**Scientist:** The target is a general stress protein from Bacteroidota, possibly one domain of it, and the binder is a nanobody.

Target: MKEEQNQDVSKLVDLVKDVRSCMLITIEKYTDILAGRPMGISKIEEDGTMWFFTKTTSQKVDEIEQNSQISLAIMSESKNIYLMINGTADLSYDYGKMKELWNPAMKAWFPEGLEDPDMMLIKVTPSEARYWDSSASKMIVALNMVKAIVTGKEYNEGTHGKIRL

Starting nanobody: QVQLVETGGGLVQPGGSLRLSCTASGYTLSDYTSNWVRQAPGKGLEWLSGIFRGGRLTYYVDSVKGRFTISRDNAKNTLYLQMNSLQPDDTAVYFCARGKGFPRGGSGIDYWGQGTQVTVSS

A model of the two together, with the target as the first chain:
């Protein structure tokens, strides 16, 4: 039985919590052209799962339905954070989760509140994350989630290497 | 004018199968989310299944998951519900319904069919 490396996920979670906004990048339907828009991250879970509110009528929802592969680009010049996350997006209409994540300021986008029929969640499961280390002038792998390999050994503390199938 | 017409209901024995059809007119099915909802005698509306407008994502309530399959034929502008392993508590009027997202509990539905009766009885 294999365990994930929680240290890498903790670093990802810390970096995301410091900024809480991103460019969410999707693949346009039928063209393979990348499309991006700014989005606020409503929550990041301890396992790296991220949640976004969106309108069900938005173009990004159609793009995610077509191709669930997405990227998040997170940048804060003032905090020296430059982070790229790859993963998959799931469209969710989970009322309990919406209620958990709701705050009153969101009425500007969803006037009917939690009962707004245009409200939808995007659940992002990260599979790979890298951040820029400006002191070393290189990208560092913060997360690489792969299928468990029946090898019986976990990577040592401090290793950012990838686990391959 | 927007219209949804269900067909394919009827009487079937427990364990049997039925396929419901819903033909839409006045709009294109693939521009909207399509849903199946039922109402058993003396009960409220129960959302069962939805197919998202792109046709790749489908959702089911747990009680029908694995037994019911939602699908559609864009060329015929027709929505389907294949119902297998039917049981007496599946007895209900079945409605197709148009909506925005995949609403649970019927939220966001703006047009309904007239319904078709499904009766599961030995």
């Amino acid at each position: 039985m294999k365990e994930e490396q929680n240290q890498d996920v903790s670093k990802l979670v810390d970096l995301v919590k410091d900024v809480r906004s991103c460019m969410l990048i999707t693949i346009e339907k039928y063209t393979d052209i990348l499309a991006g828009r700014p989005m606020g991250i409503s929550k990041i879970e301890e396992d790296g799962t991220m949640w976004f509110f969106t309108k069900t009528t938005s173009q990004k929802v159609d793009e995610i339905e077509q191709n669930s592969q997405i990227s998040l680009a997170i940048m804060s010049e003032s905090k020296n954070i430059y982070l790229m996350i790859n993963g998959t997006a799931d469209l969710s209409y989970d009322y309990g989760k919406m209620k958990e994540l709701w705050n009153p300021a969101m009425k500007a986008w969803f006037p009917e509140g939690l009962e707004d029929p245009d409200m939808m969640l995007i659940k992002v499961t990260p599979s790979e994350a890298r951040y820029w280390d400006s002191s070393a002038s290189k990208m560092i792998v913060a997360l690489n989630m792969v299928k468990a390999i029946v090898t019986g050994k976990e990577y040592n503390e401090g290793t950012h290497g990838k686990i391959r199938l | 004018q927007v219209q949804l017409v269900e067909t394919g209901g009827g009487l079937v024995q427990p364990g049997g199968s039925l396929r419901l059809s819903c033909t839409a007119s006045g709009y294109t099915l693939s521009d909207y989310t399509s849903n199946w909802v039922r109402q058993a005698p003396g009960k409220g509306l129960e959302w069962l299944s939805g197919i998202f407008r792109g046709g790749r994502l489908t959702y089911y309530v747990d009680s029908v998951k694995g037994r019911f399959t939602i699908s559609r034929d864009n060329a015929k502008n027709t929505l389907y519900l294949q119902m297998n392993s039917l049981q007496p508590d599946d007895t209900a009027v079945y409605f197709c319904a148009r909506g925005k997202g995949f609403p649970r509990g019927g939220s966001g539905i703006d047009y309904w069919g007239q319904g078709t009766q499904v009766t599961v009885s030995s």

Where do they meet?

**Colleague:** At a largely acidic site, including the target's helical D62 and E65, strand residues L91 and M120, and a loop spanning E112 to D118. The nanobody's CDR2 gathers around E65, while CDR3 reaches target Y93. Numbering is sequential along each chain. All structures and binding effects here are computed, not measured.

**Scientist:** What do the CDR2 replacements R53K and L57N do?

**Colleague:** They are predicted to impair binding. Originally, R53 forms a salt bridge with target D62, and L57 rests against target E65 and L91. The variant cannot be placed reliably, and neither replacement can be blamed alone.

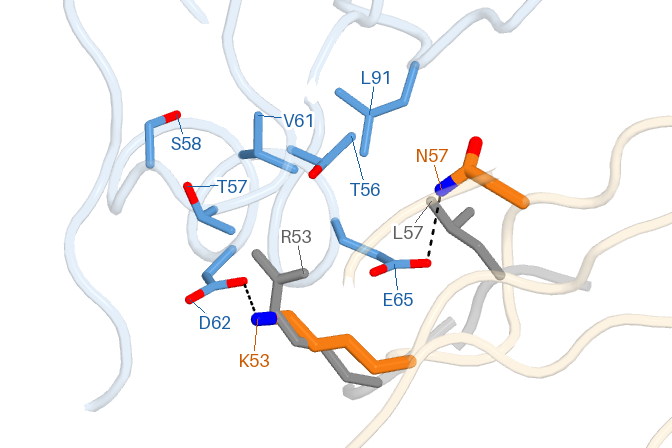
R53K and L57N near target D62, E65 and L91, with old side chains gray, new ones orange and target residues blue. Throughout, dashed lines are the polar contacts of just the one model drawn; the discussion ignores those that don't recur across predictions.

**Scientist:** And F52R in CDR2 with R104G in CDR3?

**Colleague:** Predicted binding is severely impaired. F52 nestles against target V61, E65 and M120, and R104 against target Y93. Losing that packing could matter, but there is no dependable new structure to check.

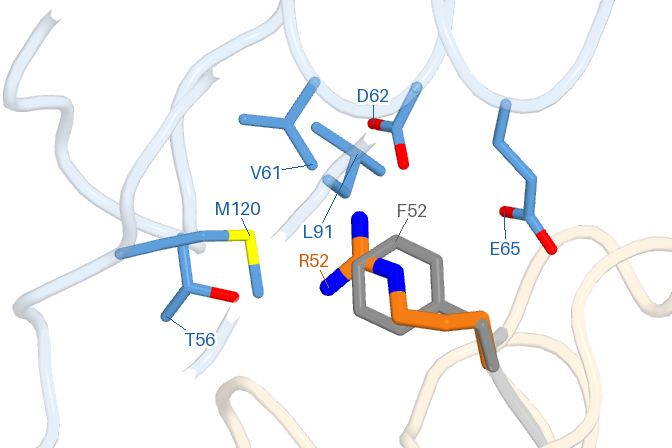
F52R, laid onto the earlier design's pose, near target V61, E65 and M120.

**Scientist:** How about R53Q with G55S?

**Colleague:** This pair is also expected to impair binding greatly, leaving the nanobody's placement uncertain. Glutamine lacks the charge for a salt bridge to target D62. Serine may constrain the turn where G55's backbone hydrogen-bonds to target E65.

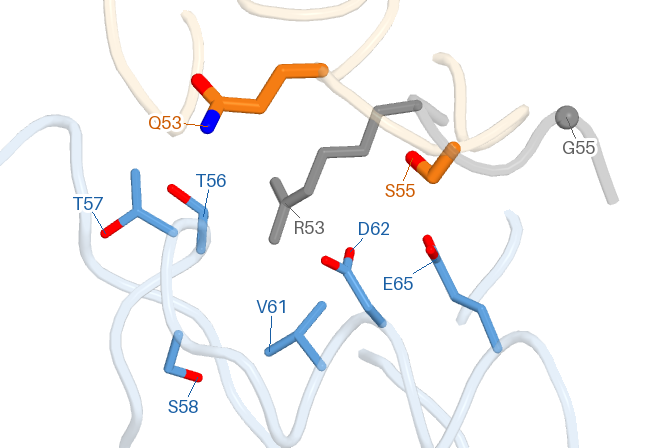
R53Q and G55S beside target T56, D62 and E65.

**Scientist:** What happens with F52Y and G54Y?

**Colleague:** They sharply impair modelled binding. F52 packs against target E65, and G54's backbone bonds to it. Extra bulk might crowd this turn, though no trustworthy arrangement emerges. The starting design remains the running best.

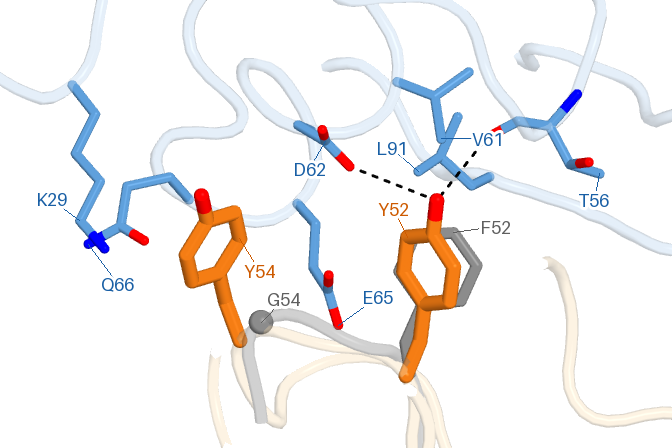
F52Y and G54Y near target V61, E65 and Q66.

**Scientist:** What about R56K in CDR2 and S107R in CDR3?

**Colleague:** Together they are predicted to improve binding, and both enter the running best. K56 keeps the contacts with target E65 and bonds to target Q66's backbone instead of its side chain. Where S107 only grazed the acidic loop, R107 forms a salt bridge with target E112. Binder Y59 and G105 also gain contacts. The new charge pair plausibly helps, but this round cannot divide the credit.

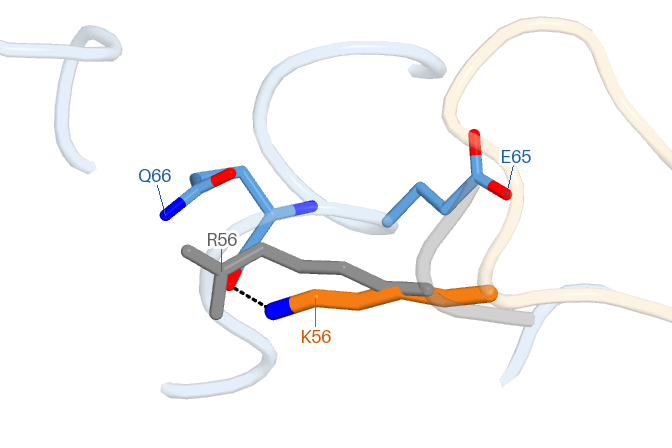
R56K beside target E65 and Q66.

**Scientist:** On that background, what does L57H do?

**Colleague:** It is predicted to impair binding. Histidine retains leucine's packing and adds hydrogen bonds to target E65 and D90, but binder G55 loses its backbone bond to E65. The added bonds may not repay disturbing that turn.

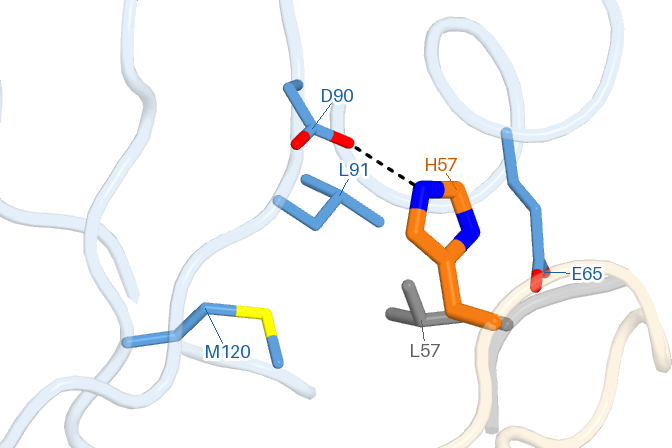
L57H among target E65, D90 and L91.

**Scientist:** And F102I, in CDR3?

**Colleague:** Predicted binding improves, so I102 is carried forward. Both the aromatic ring and the smaller, branched side chain lie against target Y93, so the contacts do not explain the gain.

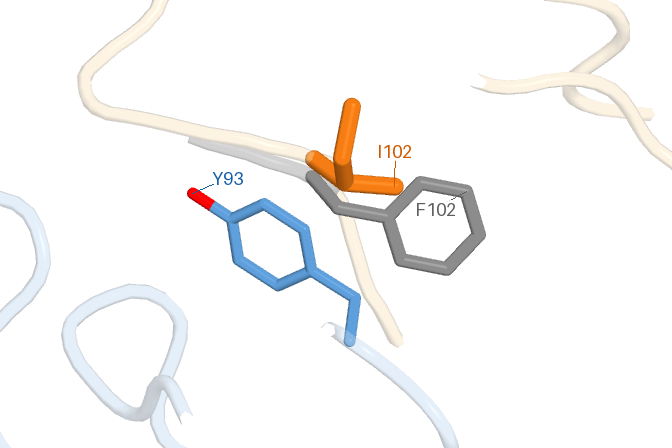
F102I beside target Y93.

**Scientist:** How does F52L fare alongside R107L?

**Colleague:** The combination is expected to impair binding. L52 keeps target M120 but loses V61 and E65. L107 still touches target E112 and P117, but cannot form the salt bridge. The missing charge is a possible cause, although hydrogen bonds also shift elsewhere.

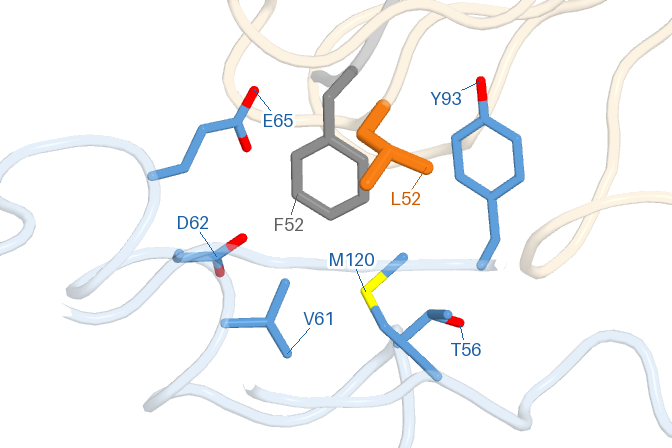
F52L near target V61, E65 and M120.

**Scientist:** What about R107G alone?

**Colleague:** That too impairs computed binding. Glycine gives up both the packing and the bridge to target E112, and binder R104 loses a bond to target L114's backbone. This suggests that R107 helps hold CDR3 against the acidic loop.

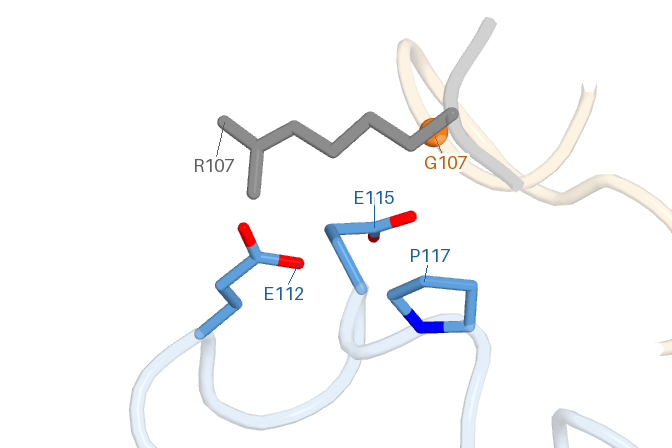
R107G opposite target E112, E115 and P117.

**Scientist:** Suppose F52Y comes with R104D?

**Colleague:** Binding is predicted to be greatly impaired, with no credible docked structure. In the running best, R104 lies against target M98 and bonds to the backbone of target L114, D116 and M119. Short, negative aspartate seems ill suited to this acidic neighbourhood, though the tyrosine may contribute.

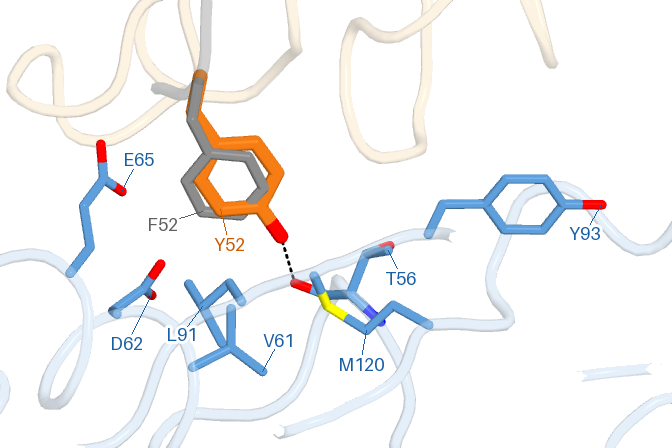
F52Y near target V61, E65 and M120.

**Scientist:** What does K56T do in CDR2?

**Colleague:** It is expected to impair binding. Threonine keeps the backbone bond to target E65 and adds another hydrogen bond there, but loses lysine's packing and its bond to target Q66. Binder Y59 also lets go of target L91's backbone. A longer side chain may fit better.

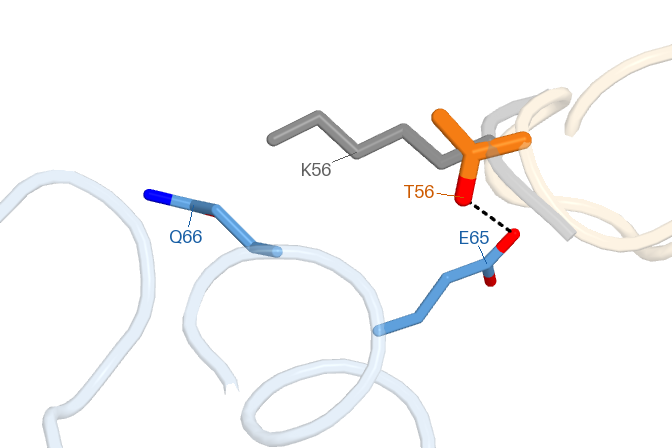
K56T beside target E65 and Q66.

**Scientist:** And R53T?

**Colleague:** This single replacement strongly impairs predicted binding. R53 bridges to target D62 and bonds to the backbone of target T56 and S58; with threonine, the complex is unresolved. Arginine's reach and multiple hydrogen-bond donors probably matter, consistent with the earlier lysine and glutamine rounds.

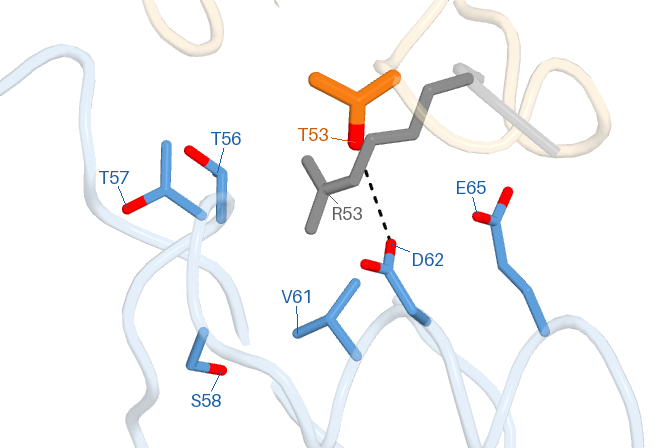
R53T near target T56, S58 and D62.

**Scientist:** How does R104P fare in CDR3?

**Colleague:** Proline is predicted to impair binding. It merely brushes target E115 and cannot donate arginine's hydrogen bonds to the target backbone. Binder R107 also shifts its packing from target E112 to E115, suggesting that the effect spreads along CDR3.

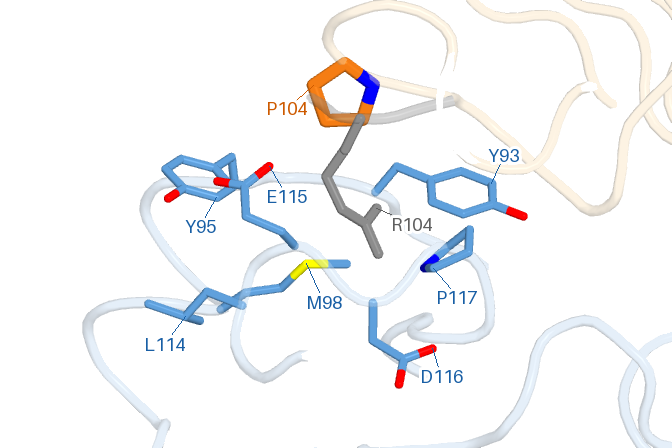
R104P near target M98, L114, E115 and D116.

**Scientist:** What about F52L by itself?

**Colleague:** Predicted binding is essentially unchanged, so the running best keeps F52. Leucine loses target V61 but retains E65 and M120, while binder R53 and K100 gain packing on target T57 and D118, respectively. The ring appears dispensable, which points toward R107L in the earlier pairing.

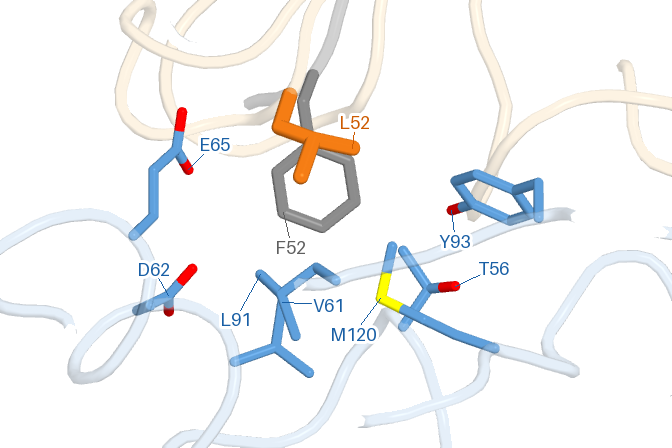
F52L among target V61, E65 and M120.

**Scientist:** And F52R combined with R107G?

**Colleague:** Together they impair modelled binding. R52 trades packing on target M120 for salt bridges to target D62 and E65, while G107 loses hold of the acidic loop. R107G is unfavorable alone, so R52's own effect is unclear, but its bridges do not rescue the pair.

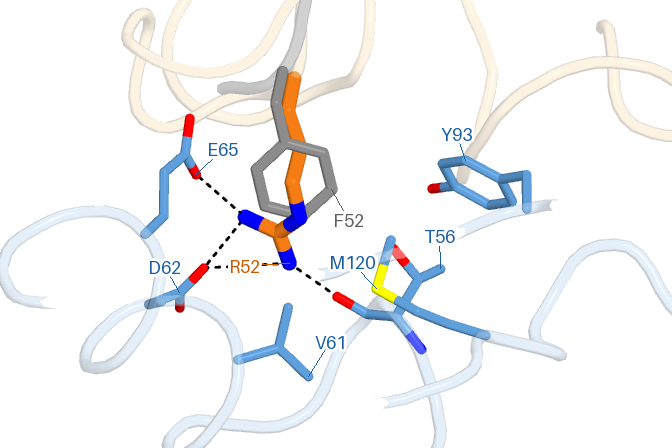
F52R near target D62, E65 and M120.

**Scientist:** What comes of G55E with L57Y?

**Colleague:** They are predicted to impair binding. E55 keeps its backbone bond to target E65 but brings like charges close. Y57 bonds to target D90 and L91's backbone, yet loses leucine's backbone bond to E65. Binder K56 and R104 also lose bonds. As with histidine, new polar contacts may come at the expense of better ones.

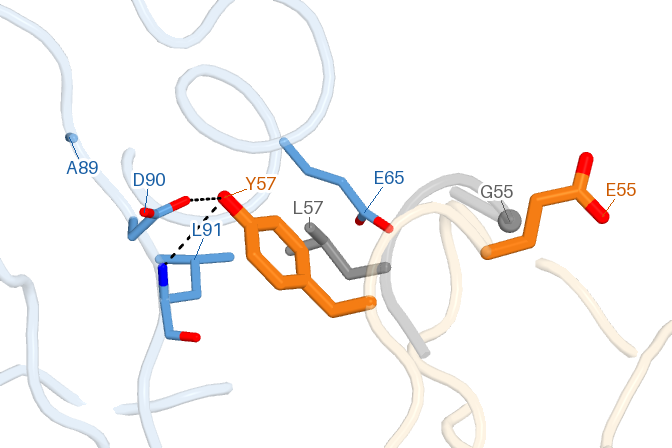
L57Y and G55E near target E65, D90 and L91.

**Scientist:** How about T33V in CDR1 together with F52L?

**Colleague:** The pair is predicted to improve binding and joins the running best. T33 had no lasting contact, whereas V33 lightly touches target T56. L52 lies against target E65 and M120, and binder R53 moves a hydrogen bond from target T56's backbone to T57's. Binder K56 and R104 lose bonds to the target backbone. Since F52L alone is neutral, swapping threonine's hydroxyl for a methyl seems to help, at least alongside leucine, though the contacts hardly show why.

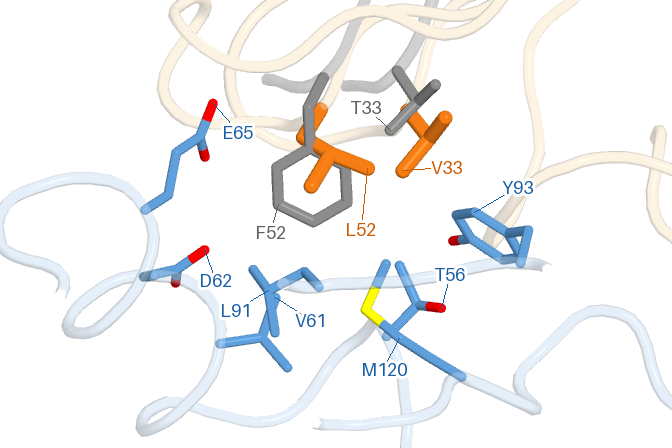
F52L and T33V near target T56, E65 and M120.

**Scientist:** Which design is best overall?

**Colleague:** The one carrying T33V, F52L, R56K, F102I and S107R. Its predicted binding is much better than the starting design's, with moderate confidence in the interface.

Its sequence is: QVQLVETGGGLVQPGGSLRLSCTASGYTLSDYVSNWVRQAPGKGLEWLSGILRGGKLTYYVDSVKGRFTISRDNAKNTLYLQMNSLQPDDTAVYFCARGKGIPRGGRGIDYWGQGTQVTVSS

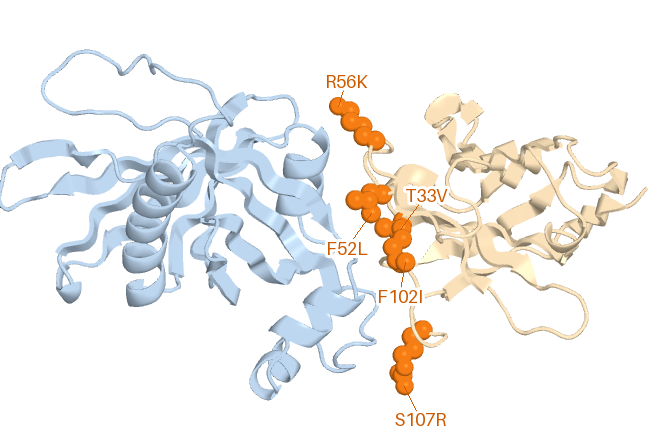
The whole final complex, with the target pale blue, the binder pale orange and side chains that differ from the start as orange spheres.

**Scientist:** So what does this target want from a binder?

**Colleague:** The predictions favor a CDR2 whose backbone, from G54 to L57, hydrogen-bonds to target E65, with R53 paired to target D62. Around that core they favor glycines at binder positions 54 and 55, a long basic side chain at 56, leucine at 57, and Y59 against target L91 and Y93. Position 52 accepts phenylalanine or leucine, with leucine plus V33 faring best. In CDR3, they favor isoleucine at 102 against target Y93, and arginines at 104 and 107 along the acidic loop.

They disfavor giving up the arginines at 53, 104 or 107, or gaining polar contacts at the cost of CDR2's backbone bonds. Tyrosine at 52 or 54 also looks risky, though that evidence comes only from paired replacements.